The target was an IS630 family transposase from the Terrabacteria group, possibly a single domain of the protein.

Target sequence: MEFFNLKTKQKVQIPDSELKKRRSVRTTSGGKRQERYAAIAVVHEGGKPLQLFKFINKETFDSLDVPETN

The starting binder was a nanobody (VHH): QVQLQESGGGLVQPGGSLRLSCAASGYTFDSDFMNWVRQAPGEGREWVSGILWDTNETYYADSVKGRFTIARDNVKNTLYLLMDSLKSDDTAVYYCARGDGSEIDLSEFDYWGQGTQVTVSS

Predicted complex (target, then binder):
Amino acid sequence: MEFFNLKTKQKVQIPDSELKKRRSVRTTSGGKRQERYAAIAVVHEGGKPLQLFKFINKETFDSLDVPETN
Amino acid sequence: QVQLQESGGGLVQPGGSLRLSCAASGYTFDSDFMNWVRQAPGEGREWVSGILWDTNETYYADSVKGRFTIARDNVKNTLYLLMDSLKSDDTAVYYCARGDGSEIDLSEFDYWGQGTQVTVSS
């Protein structure tokens, strides 16, 4: 999956097997539930971790066989 | 019905300071990539700064590094842009916008505010 490295301003390719996935749920001011799905990659810049994420649809989220994180 | 609303723009002298605010309604910031984008008269939109809401990691265009500070307030559900050492080249309409992930691609930003005018004049 392709991500944008915000520090180098370059695109990076991360194998799907190295990803994590996240589901976010919030309640709107109108009381409605909204779900958001993301793929998460961690890259290292000078030994420091940098988290990258991309919003994905539910179908892609369900198809990813990777750990779900908080 | 997600709505973003900017405020805090105005007229300022060169070297002055302003604080812009962006409040969301119908939406609570969570794991979003939130951004400031500006558009000078007769020009295209220029990305200014971004923040990853959950990690508090901040990013800046080279043109504003050291002068602008992006910040978040989870309690007030509000995005800020603190602008110091303002120059005439900073004159623009400033928008807050939500990115579709951590990518800086303005065509992929899915929610935009209406903008607030910043004018820097001698």

The starting design could not be placed on the target with confidence, so none of its contacts could be assigned. None of these binders was made or assayed; all structures and outcomes were computed. Residues are numbered sequentially along each chain, not by an antibody scheme. Each variant was compared with the template, meaning the best design up to that point.

## Variant 1: L52P and E103Q

Pairing L52P in CDR2 with E103Q in CDR3 was predicted to be harmful. Proline restricts the backbone and glutamine removes a negative charge, but neither design had a reliable pose, so contacts could not explain the result.

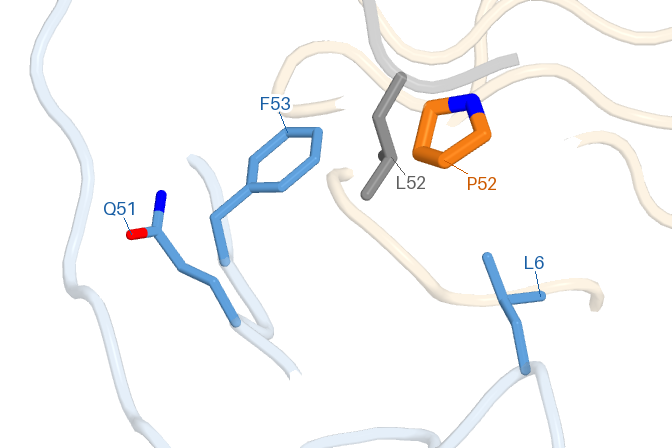
L52P, with the old side chain in gray, the new one in orange, and target Leu6, Gln51 and Phe53 in blue. The close-ups each come from a single predicted structure, whose polar contacts are dashed; some don't hold up in repeat predictions, and the text doesn't count them.

## Variant 2: F33W and G101F

Predicted affinity was lower with F33W in CDR1 and G101F in CDR3. Both mutations added aromatic bulk. The binder's placement remained uncertain, and their effects could not be separated.

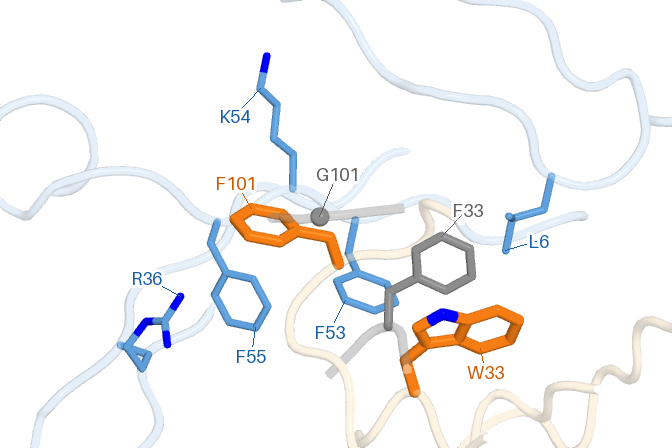
F33W and G101F, with target Leu6, Arg36, Phe53, Lys54 and Phe55.

## Variant 3: D32V

The CDR1 mutation D32V gave a predicted loss. It exchanged a carboxylate for a branched hydrophobic group, with no dependable pose to show why that mattered.

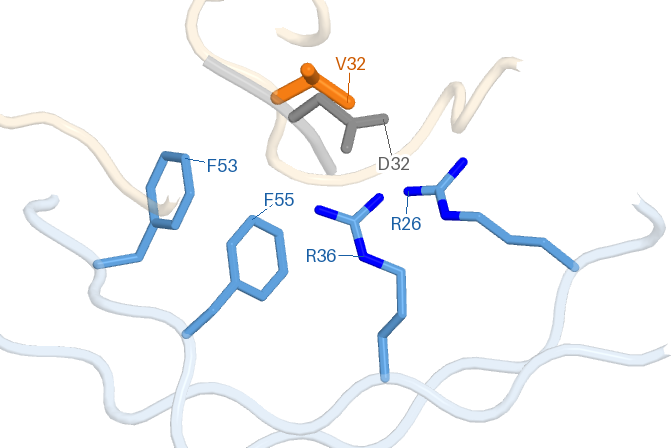
D32V, with target Arg26, Arg36, Phe53 and Phe55.

## Variant 4: D54Y

In CDR2, D54Y was predicted to be neutral. The binder now took a defined position, with its Tyr54 against target Arg22 and hydrogen-bonded to the backbone of target Asn70. These contacts brought no clear advantage, and the mutation was not kept.

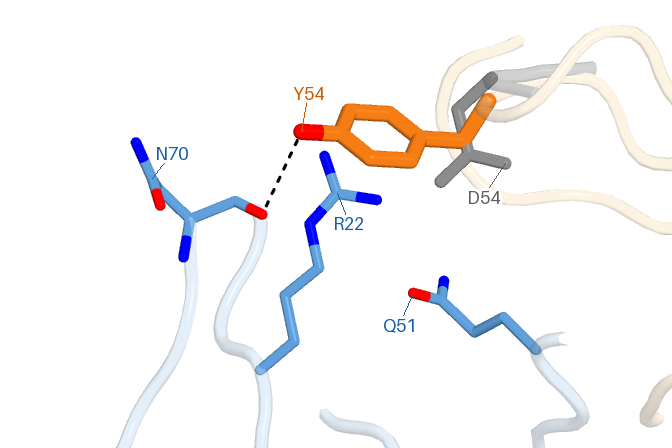
D54Y, with target Arg22, Gln51 and Asn70.

## Variant 5: S102W

S102W in CDR3 was predicted to be deleterious. A large indole may have been hard to accommodate in place of serine, although neither design was placed well enough to tell.

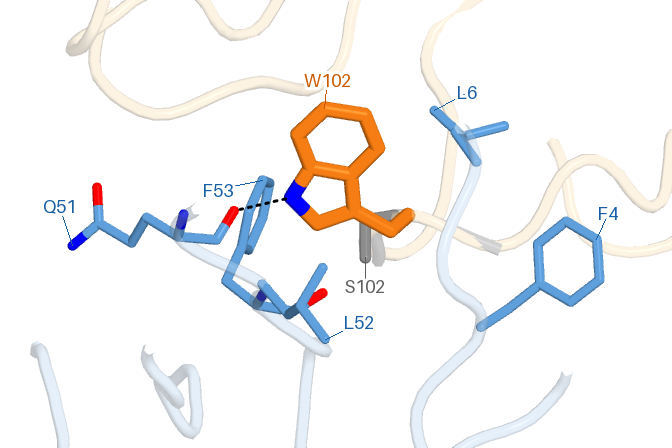
S102W, with target Phe4, Leu6 and Phe53.

## Variant 6: E103T

E103T in CDR3 produced a large predicted gain. The binder settled into a confident pose, with its Thr103 resting against target Phe4. A short, uncharged side chain bearing a methyl group plausibly suited that aromatic surface better than glutamate. Glutamine had also removed the charge, but only alongside L52P, so the role of charge alone stayed unresolved. This variant became the template.

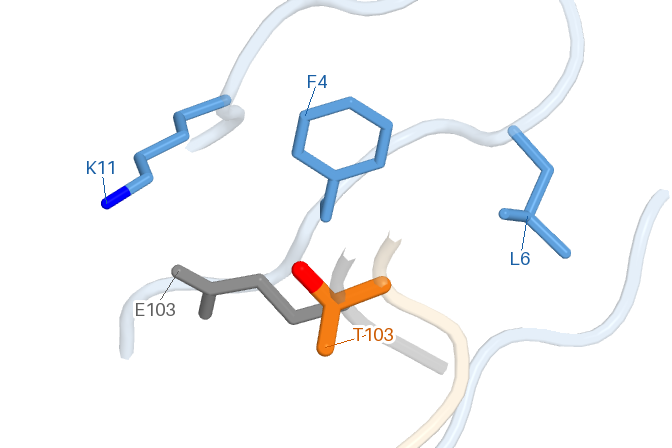
E103T, with target Phe4, Leu6 and Lys11.

## Variant 7: D100M and G101L

The modelled interface deteriorated sharply with D100M and G101L in CDR3. In the template, binder Asp100 shared a backbone-to-backbone hydrogen bond with target Phe55, while binder Gly101 only grazed target Phe53, Lys54 and Phe55. The variant had no reliable pose. Leucine may have crowded this close backbone approach, though methionine could also have been responsible.

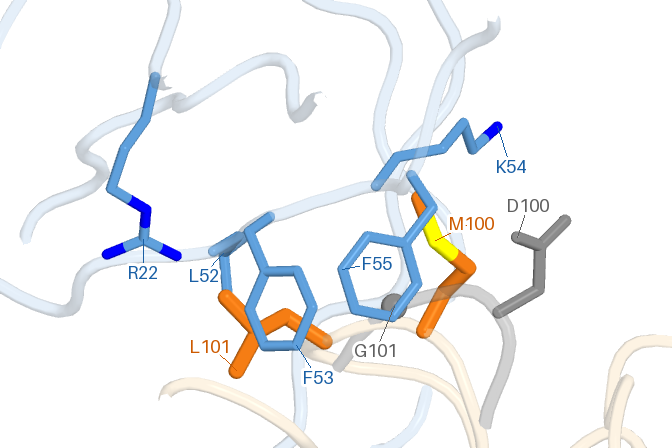
D100M and G101L laid onto the template's pose, with target Phe53, Lys54 and Phe55.

## Variant 8: R98W

R98W, at the base of CDR3, was predicted to be harmful. Binder Arg98 had leaned on target Phe55 despite the nearby positive charge of target Arg36, whereas tryptophan made no consistent contact.

Binder Tyr27 shifted from target Gln34 and Arg36 to target Arg26, binder Asp30 lost its hydrogen bond to target Ser24, and binder Asp100 gained packing against target Phe55. Relieving the charge repulsion apparently did not make up for this rearrangement.

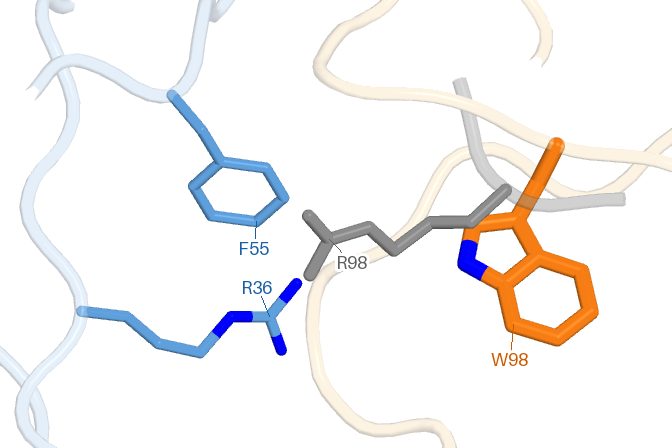
R98W, with target Arg36 and Phe55.

## Variant 9: F33Y

Predicted affinity was far lower with F33Y in CDR1. Either ring lay against target Leu6 and Phe53, but contacts disappeared elsewhere. Binder Tyr27 left target Gln34, and target Phe55 lost both its packing with binder Arg98 and its backbone hydrogen bond with binder Asp100. The added hydroxyl may have fitted poorly in this hydrophobic patch and displaced the neighbouring loops.

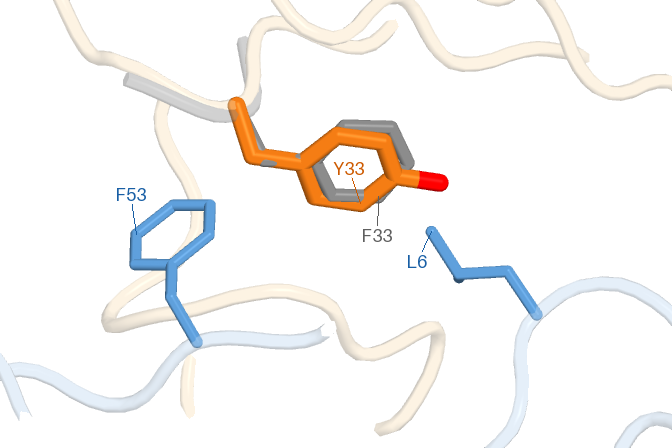
F33Y, with target Leu6 and Phe53.

## Variant 10: D30E and G101W

Combining D30E in CDR1 with G101W in CDR3 caused a large predicted loss. Binder Asp30 had hydrogen-bonded to target Ser24, formed salt bridges with target Arg26 and Arg36, and packed against the latter. Glutamate kept the charge but lengthened the reach, while tryptophan added bulk where glycine had skimmed the target strand.

The binder could no longer be placed confidently. Every variant replacing its Gly101 had fared worse, suggesting limited room, but each carried a second mutation.

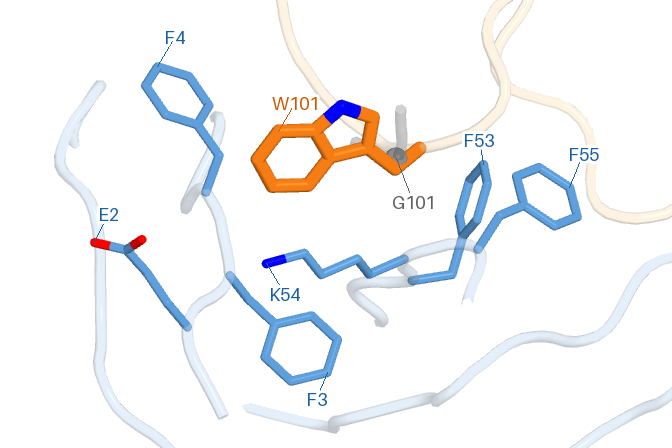
G101W, with target Phe4, Phe53, Lys54 and Phe55.

## Variant 11: T28Y and D54R

Together, T28Y in CDR1 and D54R in CDR2 were predicted to be beneficial. Binder Tyr28 retained threonine's backbone hydrogen bond to target Gln34 and added packing against target Arg26 and Thr28.

Binder Arg54 gave up aspartate's salt bridge with target Arg22, instead lying against that residue despite their like charges and hydrogen-bonding to the backbone of target Asn70. Binder Asp30 also lost its salt bridge with target Arg36. The new contacts apparently outweighed these costs, though neither mutation could be credited alone. Both entered the template.

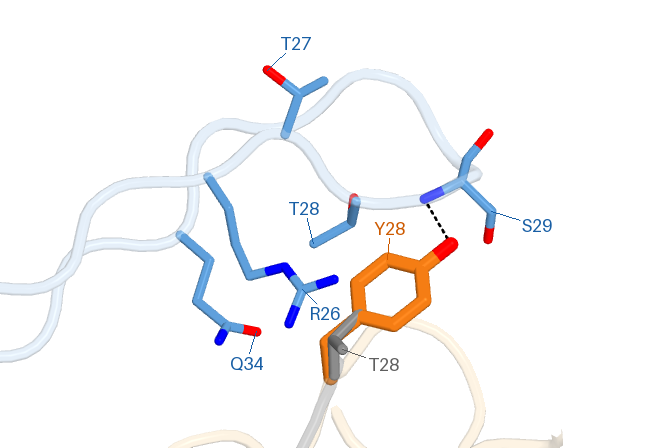
T28Y, with target Arg26, Thr28 and Gln34.

## Variant 12: S102R

S102R in CDR3 was predicted to be strongly deleterious. Binder Ser102 had nestled against target Leu6 and Phe53, bonding to the latter's backbone through both its own backbone and its hydroxyl. With arginine, no dependable pose remained. Taken with S102W, this suggested a tight site suited to a small hydrogen-bonding residue.

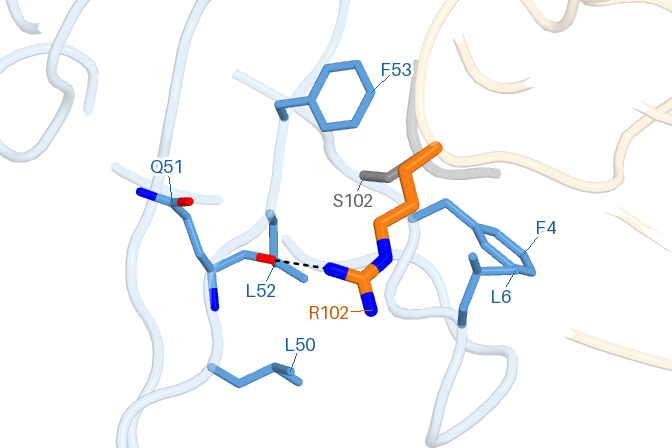
S102R, with target Phe4, Leu6 and Phe53.

## Variant 13: Y28T and D105G

With the CDR1 reversion Y28T and the CDR3 mutation D105G, the modelled interface deteriorated greatly. The pair removed the ring that had met target Arg26 and Thr28 and the carboxylate that had formed a salt bridge with target Lys11. The pose became uncertain. Either removal could have contributed, as could extra loop flexibility from glycine.

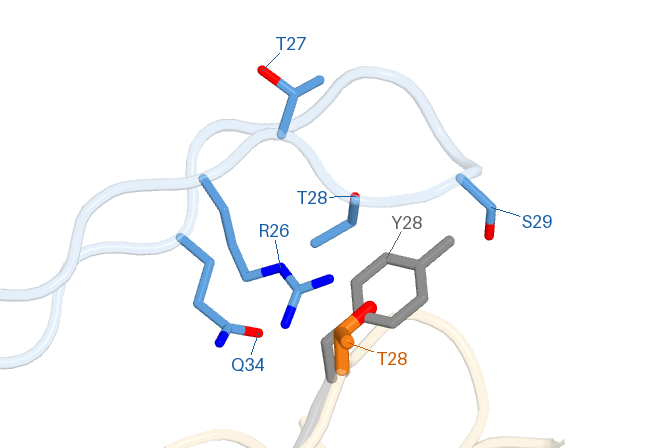
Y28T laid onto the template's pose, with target Arg26, Thr28 and Gln34.

## Variant 14: Y28Q

Y28Q in CDR1 was predicted to be harmless. Binder Gln28 kept the packing against target Arg26 and the backbone hydrogen bond to target Gln34, but no longer lay against target Thr28. Reaching that arginine therefore seemed more important than having an aromatic ring. The template retained tyrosine.

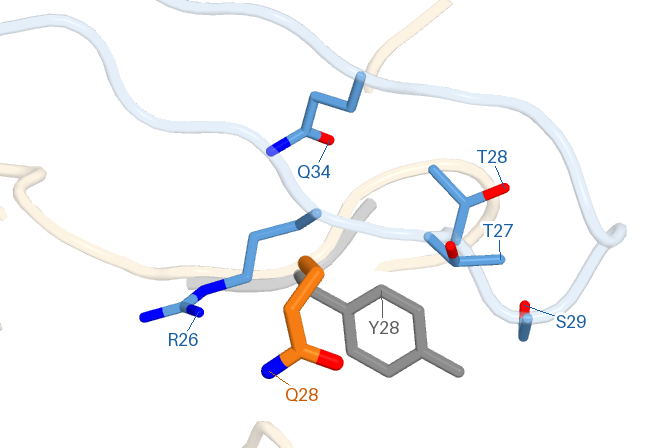
Y28Q, with target Arg26, Thr28 and Gln34.

## Variant 15: S31F and D105Y

Predicted affinity was about the same with S31F in CDR1 and D105Y in CDR3. Binder Ser31 had only brushed target Arg22, Phe53 and Phe55, whereas phenylalanine pressed against all three, plus target Ser24 and Ala38. Binder Tyr105 traded the salt bridge with target Lys11 for packing against that lysine and target Phe4.

Elsewhere, binder Gly26 gained a backbone hydrogen bond to target Gln34, binder Tyr59 met target Lys7, and binder Glu108 moved clear of the like-charged target Glu2. Binder Tyr27 and Ile104 lost their packing against target Gln34 and Lys9, respectively. These changes may have cancelled out, and the template stayed as it was.

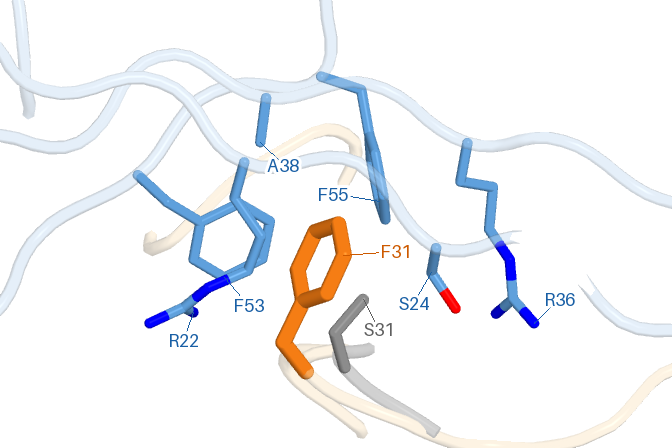
S31F, with target Arg22, Ser24, Ala38, Phe53 and Phe55.

## Variant 16: S31F

On its own, S31F was predicted to be helpful. Where serine had made scant contact, binder Phe31 covered a patch formed by target Arg22, Ser24, Arg36, Ala38, Phe53 and Phe55. Binder Gly26 gained a backbone hydrogen bond to target Gln34, and binder Tyr28 gained hydrogen bonds to target Ser24 and the backbone of target Arg26.

The ring probably filled underused space among aromatic groups and arginine stems. By comparison, D105Y appeared to have offset this benefit in the previous variant. S31F was carried forward.

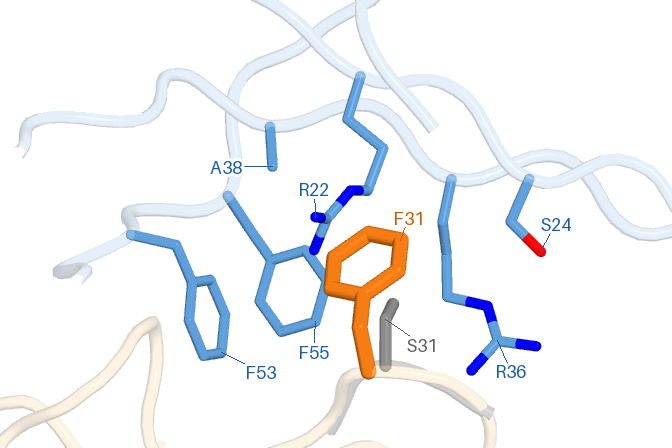
S31F, with target Arg22, Ser24, Arg36, Ala38, Phe53 and Phe55.

## The resulting design

The best design carried T28Y, S31F, D54R and E103T. Its interface was confidently modelled and represented a large predicted gain over the start.

Final sequence: QVQLQESGGGLVQPGGSLRLSCAASGYYFDFDFMNWVRQAPGEGREWVSGILWRTNETYYADSVKGRFTIARDNVKNTLYLLMDSLKSDDTAVYYCARGDGSTIDLSEFDYWGQGTQVTVSS

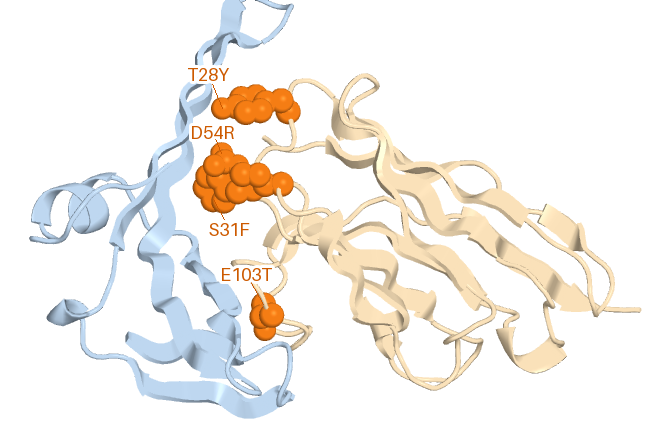
The final complex, with the target in pale blue, the binder in pale orange, and side chains that differ from the start as orange spheres.

## What the target wanted from a binder

The predictions favored hydrophobic cover over target Leu6, Phe53 and Phe55, supplied largely by binder Phe31 and Phe33 with support from binder Leu52, Tyr59 and Arg98. Binder Asp100 and Ser102 paired with the backbone of target Phe55 and Phe53, with glycine between them. Beside target Phe4, a small uncharged threonine at binder position 103 was strongly preferred to glutamate.

Around this core, the favored design placed binder Asp30 by target Ser24, and its Asp32 and Asp105 formed salt bridges with target Arg36 and Lys11, respectively. Binder position 28 accepted tyrosine or glutamine, both long enough to reach target Arg26. The case for binder Arg54 was weaker: it was never tried alone, and in the final model it merely sat near the like-charged target Arg22.

The predictions argued against tyrosine at binder position 33, valine at 32, tryptophan at 98 and bulky residues at 102. Less directly, because the evidence came from paired mutations, they also discouraged enlarging binder Gly101 or removing the carboxylate of binder Asp105.